The target was a HEPN domain-containing protein from Gammaproteobacteria.

Target sequence: MGVPSQEELTQALSTAAKMREQDKDPDHLAKCLLNQHYQLELMNKVVKAAKVYLRSGHGSREHSQLLKAIEQVEQHEHNSTDDLTKRPL

Starting minibinder sequence: MSREELLREKIEIQQKLSKEFMELFRAIKNPDPGASEEERRELEERLSEAQKRNQEVFEKAVELFREL

Folding the sequences together gives this model.
Amino acid sequence: MGVPSQEELTQALSTAAKMREQDKDPDHLAKCLLNQHYQLELMNKVVKAAKVYLRSGHGSREHSQLLKAIEQVEQHEHNSTDDLTKRPL
Amino acid sequence: MSREELLREKIEIQQKLSKEFMELFRAIKNPDPGASEEERRELEERLSEAQKRNQEVFEKAVELFREL
């Protein structure tokens, strides 16, 4: 049972979005899942850019791409930390 | 432990993993100018391990959420 299929993942994310749209998420679990999914996708992009940078032997172009990916994660963490601070779990 | 409490635990674990990721990203973006190919390979392996853990924790959170 451990690994959800892509279809199961898509359905879970759709359910979470509907719960938020309908204001049926009083414990903020759907919000947390959606935020975690987005963070995971951003982290995966940083990993990809970091591997490219490392394999390039620290190429200048690849460095710039890595920094851009990291900035996206930092902005998301800042917004998510602010949300958790205002509404602790 | 309820499914809601287990889901919150997975979210908290993922937040801790994010902090570990950011430390690794900082080390990679500010490399030692004399870094060897072996040091770069080691960092690549650490990236893969962190990615696997992050993915596994998220997959467990999805499973728990679907059972709510």

All structures and effects on binding described here were computed rather than measured, and they may be mistaken.

The first step made the edit I28→V in the binder's first helix, where isoleucine rested against target A50, Y53 and L54. The variant ranked about level with the starting design, which remained the reference. Valine kept A50 and L54, while binder P31 picked up Y53, perhaps making up for the missing methyl group.

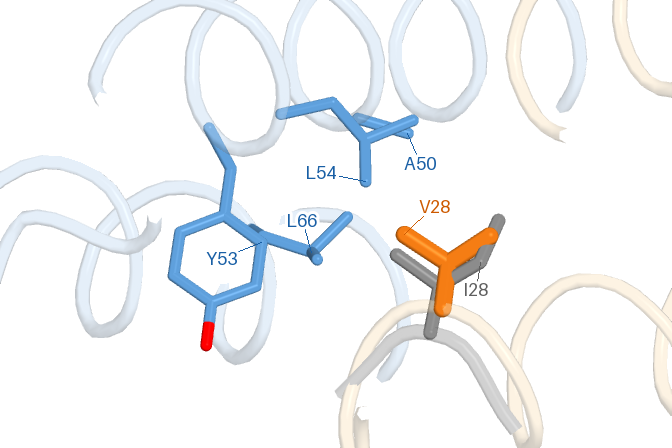
I28→V beside target A50, Y53 and L54, with the old side chain in gray, the new one in orange and target residues in blue. Throughout, dashed lines are the polar contacts of just the one model drawn; some don't hold up in repeat predictions, and the text doesn't count them.

Next door, K29→W replaced a lysine that lay along target L67 and I70 and hydrogen-bonded through its backbone to H63. This design was predicted to bind worse and was dropped. Tryptophan added a hydrogen bond to H63 and reached target L66 but left I70, suggesting that the bulky ring could not follow the lysine's path.

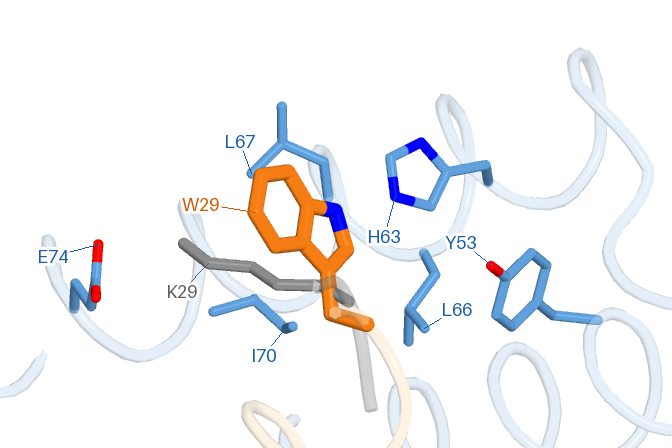
K29→W with target H63, L66, L67 and I70.

In the second helix, L47→V shortened a leucine that touched target V47 and A50. The predicted effect was neutral, so leucine stayed. The new valine held only target V47, but binder F25 now met A50, which may have compensated.

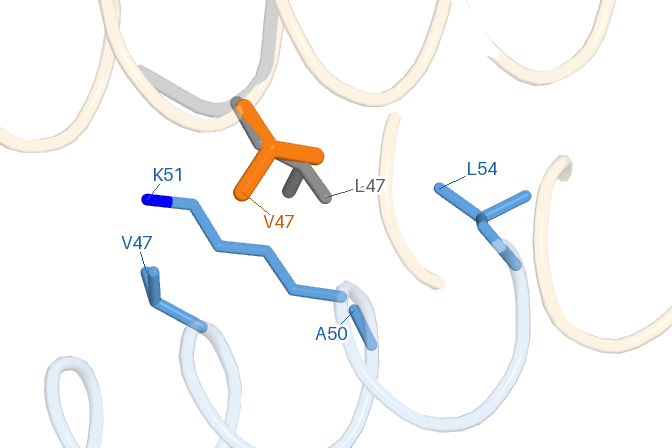
L47→V facing target V47, A50, K51 and L54.

One turn back, L43→M changed a residue whose only partner was target L54. The ranking hardly moved, and the edit was not kept. Methionine made the same contact, so either hydrophobic side chain seemed adequate there.

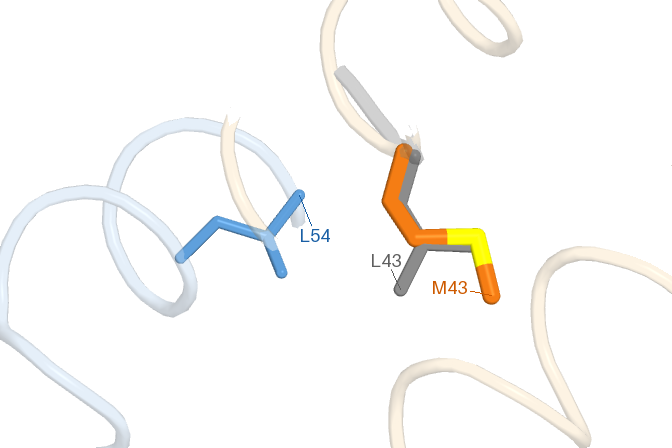
L43→M next to target L54.

L47→H returned to the leucine facing target V47 and A50. The variant ranked far lower than the reference and was discarded. It could not be placed reliably on the target, leaving no contacts to interpret. Since valine had been tolerated, the likely problem was forcing a polar ring against a hydrophobic patch.

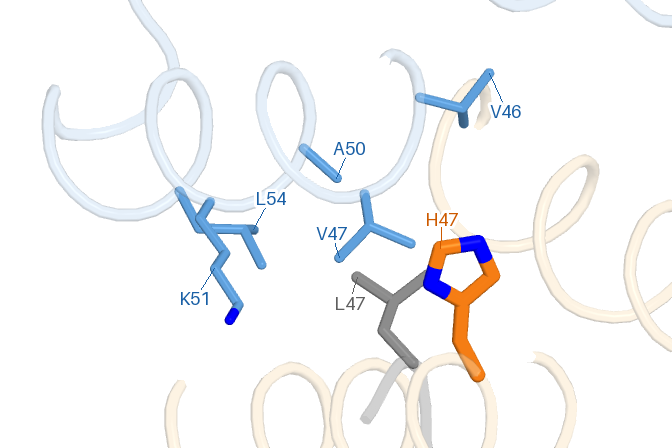
L47→H with target V46, V47, A50 and L54.

K16→R altered a first-helix lysine that had no consistent partner on the target. Predicted binding was essentially unchanged, and the reference stood. Arginine found no partner either, as one might expect from a charge-preserving swap away from the interface.

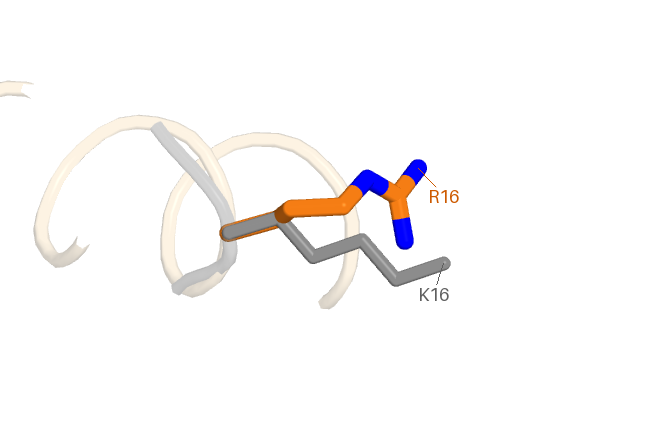
K16→R, with no target residue near enough to be drawn.

With K29→E, the charge was reversed on the lysine beside target H63, L67 and I70. The two designs performed alike in silico, and lysine was retained. Glutamate preserved those contacts, touched target L66 and added a hydrogen bond to H63, although binder I28 lost target A50. A positive charge was apparently dispensable here.

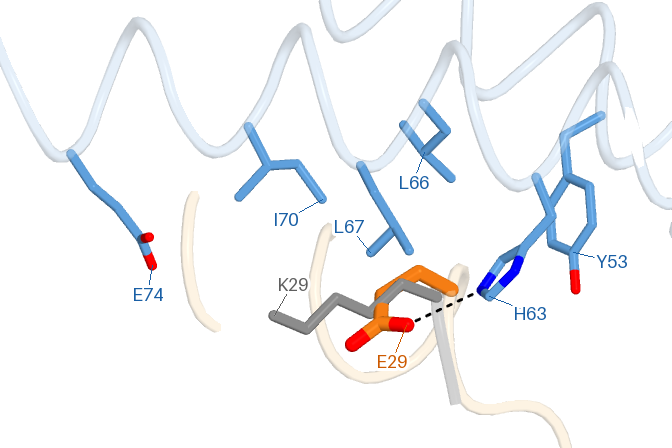
K29→E among target H63, L66, L67 and I70.

Another reversal, E44→K, fell on a second-helix glutamate that lay against target K51 and formed a salt bridge with R55. The predicted effect was strongly negative, and the edit was rejected. Lysine touched only target L54, and binder R40 lost its hold on target L54 and H58, including a hydrogen bond to the L54 backbone. Repulsion from K51 and R55 probably unsettled this end of the interface.

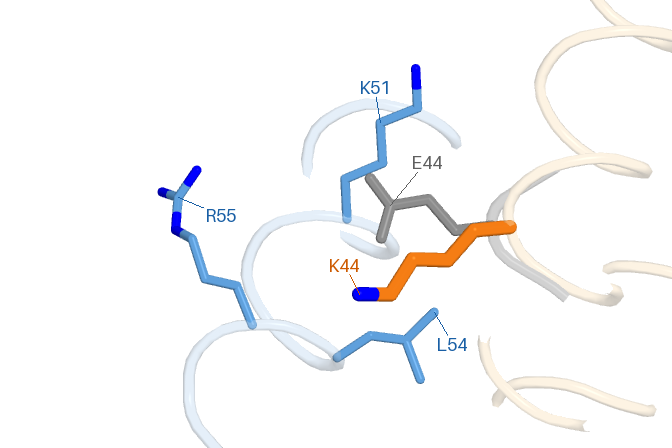
E44→K opposite target K51, L54 and R55.

Near the binder's C-terminus, R66→N replaced an arginine that was salt-bridged to target E8 and leaned on A12. It ranked about the same and was not adopted. Asparagine kept A12 and hydrogen-bonded to the backbone of E8, so one polar link may have stood in for another.

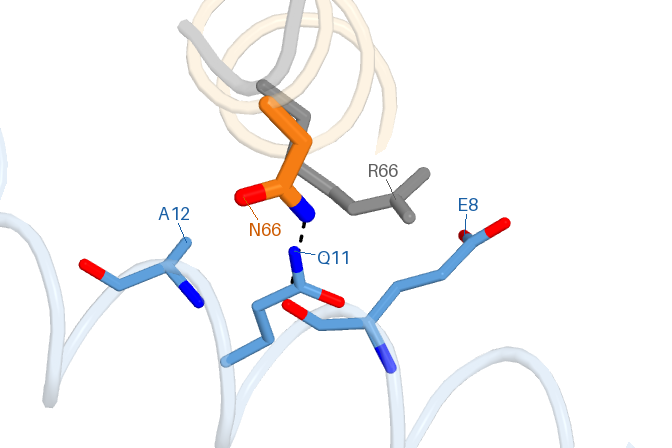
R66→N with target E8, Q11 and A12.

Q15→E put a charge on a first-helix position that only grazed target Q36. There was no appreciable change in predicted binding, and glutamine stayed. Glutamate remained just as peripheral, which probably explained why its charge mattered so little.

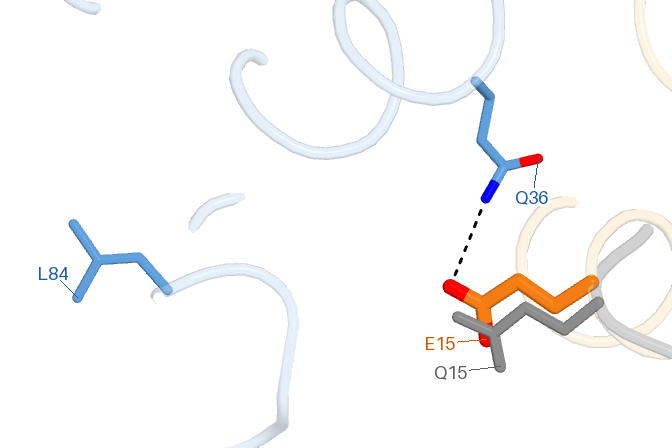
Q15→E near target Q36 and L84.

The next step, F58→T, changed a second-helix phenylalanine that sat among target L9, L33, Q36, H37 and L40. The design was predicted to bind far more weakly and was set aside. No dependable arrangement of the complex emerged. A small, polar threonine presumably could not fill the space that the ring had occupied.

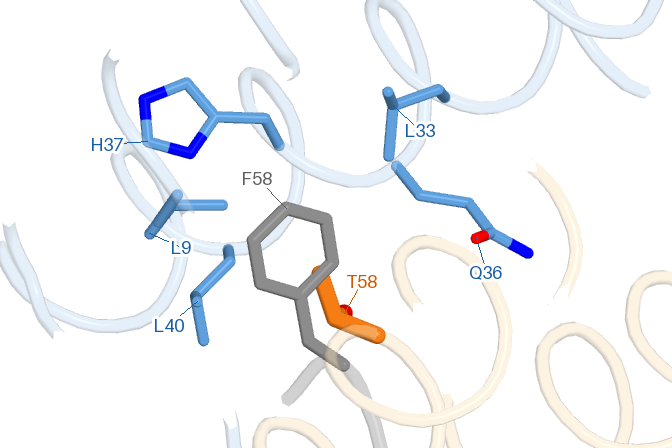
F58→T amid target L9, L33, Q36, H37 and L40.

F25→I changed a first-helix phenylalanine that contacted target M43, V46, V47 and I70. This variant outperformed the reference in silico and took its place. Isoleucine kept V46 and I70, binder F21 gained target V46, and binder N54 moved from target L40 to M43. Binder R8 and I28 lost target L29 and A50, respectively. The smaller side chain may have let the helices settle more comfortably, though the contacts alone did not explain the gain.

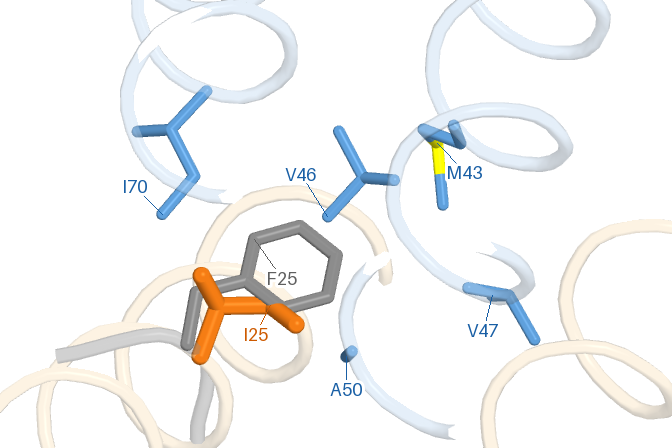
F25→I against target M43, V46, V47 and I70.

On that background, N54→F enlarged the second-helix asparagine now touching target M43. The predicted effect was negligible, and the edit was left behind. The ring spanned target Q39, L40 and M43, and binder R8 and Q14 gained hydrogen bonds to the target. Why these additions brought no benefit was unclear.

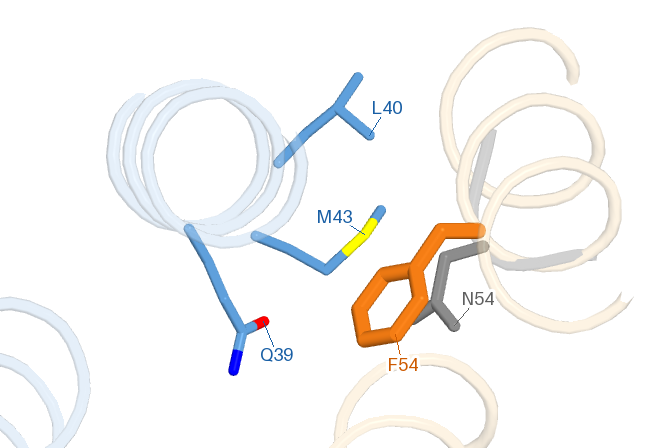
N54→F alongside target Q39, L40 and M43.

E44→F revisited the glutamate that met target K51 and paired with R55. It ranked on a par with the reference, which was retained. In a shifted pose, phenylalanine lay against target A50, Y53, L54 and L66, while binder I28 lost Y53 and L54, and binder K29 traded its bond to target H63 for a salt bridge with E74. New hydrophobic packing may have offset the lost R55 pairing, without the repulsion suspected for lysine.

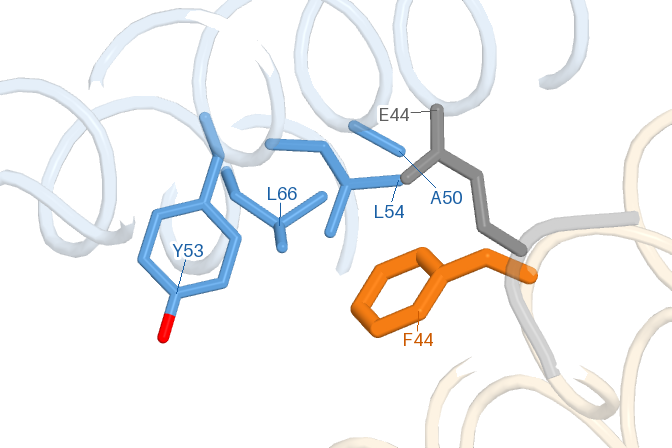
E44→F with target A50, Y53, L54 and L66, the old binder laid onto the new pose.

In the middle of the first helix, M22→S replaced a methionine resting on target V73. The variant underperformed in silico and went no further. Serine hydrogen-bonded to target E77 but gave up V73, and farther away binder R40 lost its bond to the target L54 backbone. A short polar side chain seemed a poor substitute for methionine's hydrophobic reach.

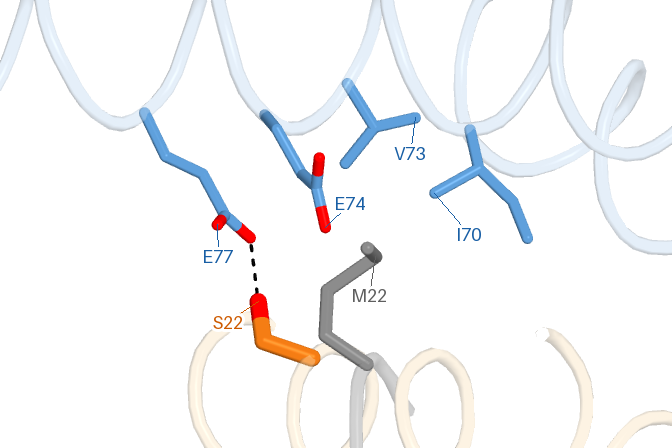
M22→S facing target I70, V73, E74 and E77.

Earlier in that helix, I11→Q replaced an isoleucine lying against target C32 and Q36. The design was predicted to bind more tightly and became the reference, with F25→I still in place. Glutamine kept both contacts and hydrogen-bonded to the backbone of target L29, while its own backbone bonded to Q36. The benefit probably came from adding polar links without sacrificing packing.

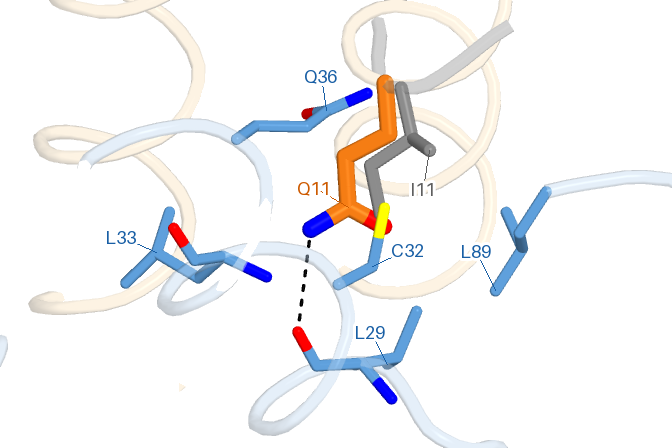
I11→Q beside target L29, C32, L33 and Q36.

K29→R kept the charge of the lysine that ran past target L67 and I70, its backbone bonded to H63. The predicted effect was negative, so lysine remained. Arginine held those contacts and added a salt bridge with target E74, but binder R40 lost target G57 and binder L47 lost target V47. Taken with the tryptophan and glutamate results, this hinted that size mattered more here than charge.

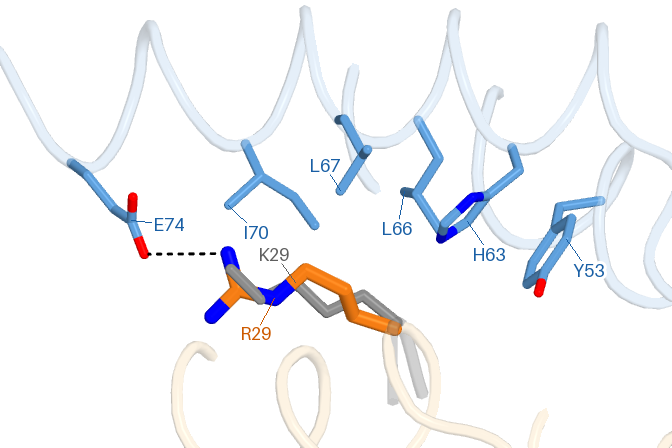
K29→R with target H63, L67, I70 and E74.

R66→I went back to the arginine that contacted target A12 and paired with E8. This design ranked lower and was not carried forward. Isoleucine still touched both residues but made no polar bond. Because asparagine had been tolerated on the earlier reference, some polar link to E8 seemed to matter, though not necessarily a salt bridge.

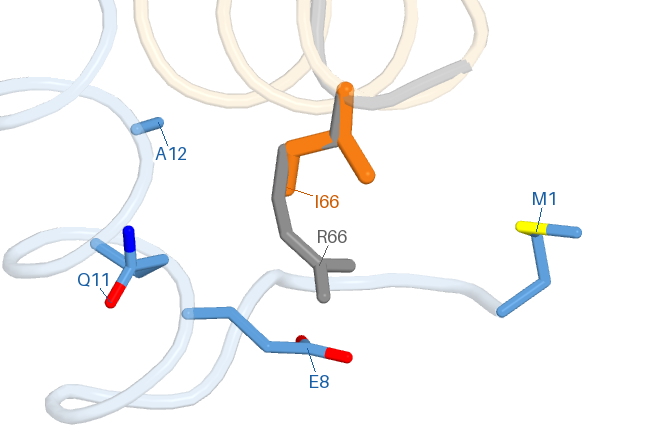
R66→I near target M1, E8, Q11 and A12.

Q55→M changed a second-helix glutamine that merely brushed target L40 and N44. It was predicted to bind about as well as the reference and did not replace it. Methionine settled against L40, but that contact at the rim apparently added little.

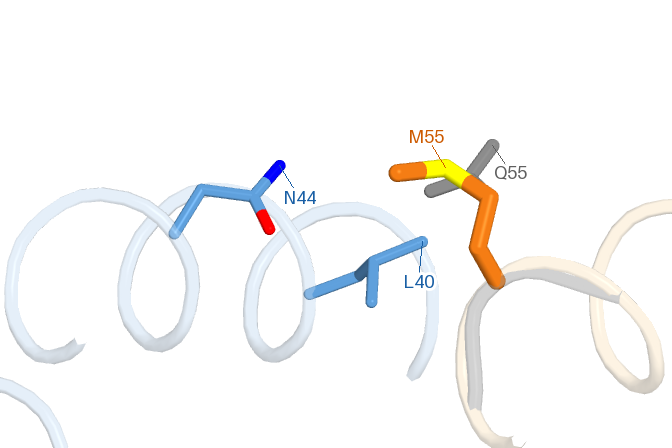
Q55→M next to target L40 and N44.

The best design overall carried I11→Q/F25→I. It ranked far higher than the starting design, and its interface was predicted with confidence.

Final sequence: MSREELLREKQEIQQKLSKEFMELIRAIKNPDPGASEEERRELEERLSEAQKRNQEVFEKAVELFREL

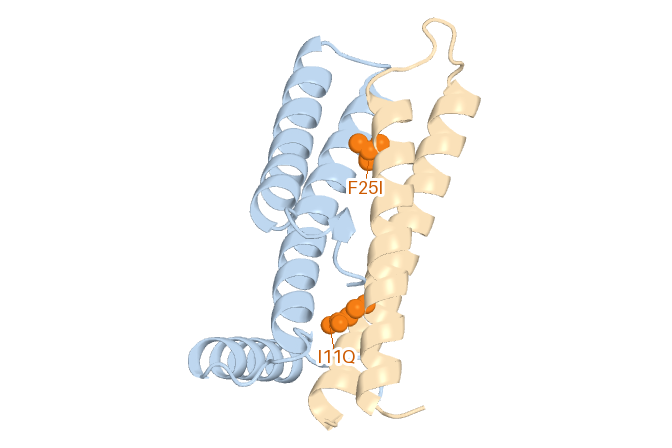
The whole final complex, with the target in pale blue, the binder in pale orange and the side chains of I11→Q/F25→I as orange spheres.

Against this target, the predictions favored a hydrophobic face spread over both binder helices. They preferred a large ring at binder 58 for the pocket around target L9, L33 and L40, an aliphatic residue at 47, methionine over serine at 22, and isoleucine over phenylalanine at 25, against target V46 and I70. Binder F21 and F65 also covered hydrophobic patches, although neither was tested by an edit.

Polar side chains were favored where they also preserved packing: glutamine at binder 11 reaching the target L29 backbone, and a hydrogen-bond donor at 66 for target E8. Binder 44 suited glutamate opposite target R55, with phenylalanine an even trade, and 29 accepted lysine or glutamate. The choices to avoid, by these predictions, were above all lysine at 44, histidine at 47 and threonine at 58, followed by tryptophan or arginine at 29, serine at 22 and isoleucine at 66. Extra contacts alone did not reliably raise predicted affinity.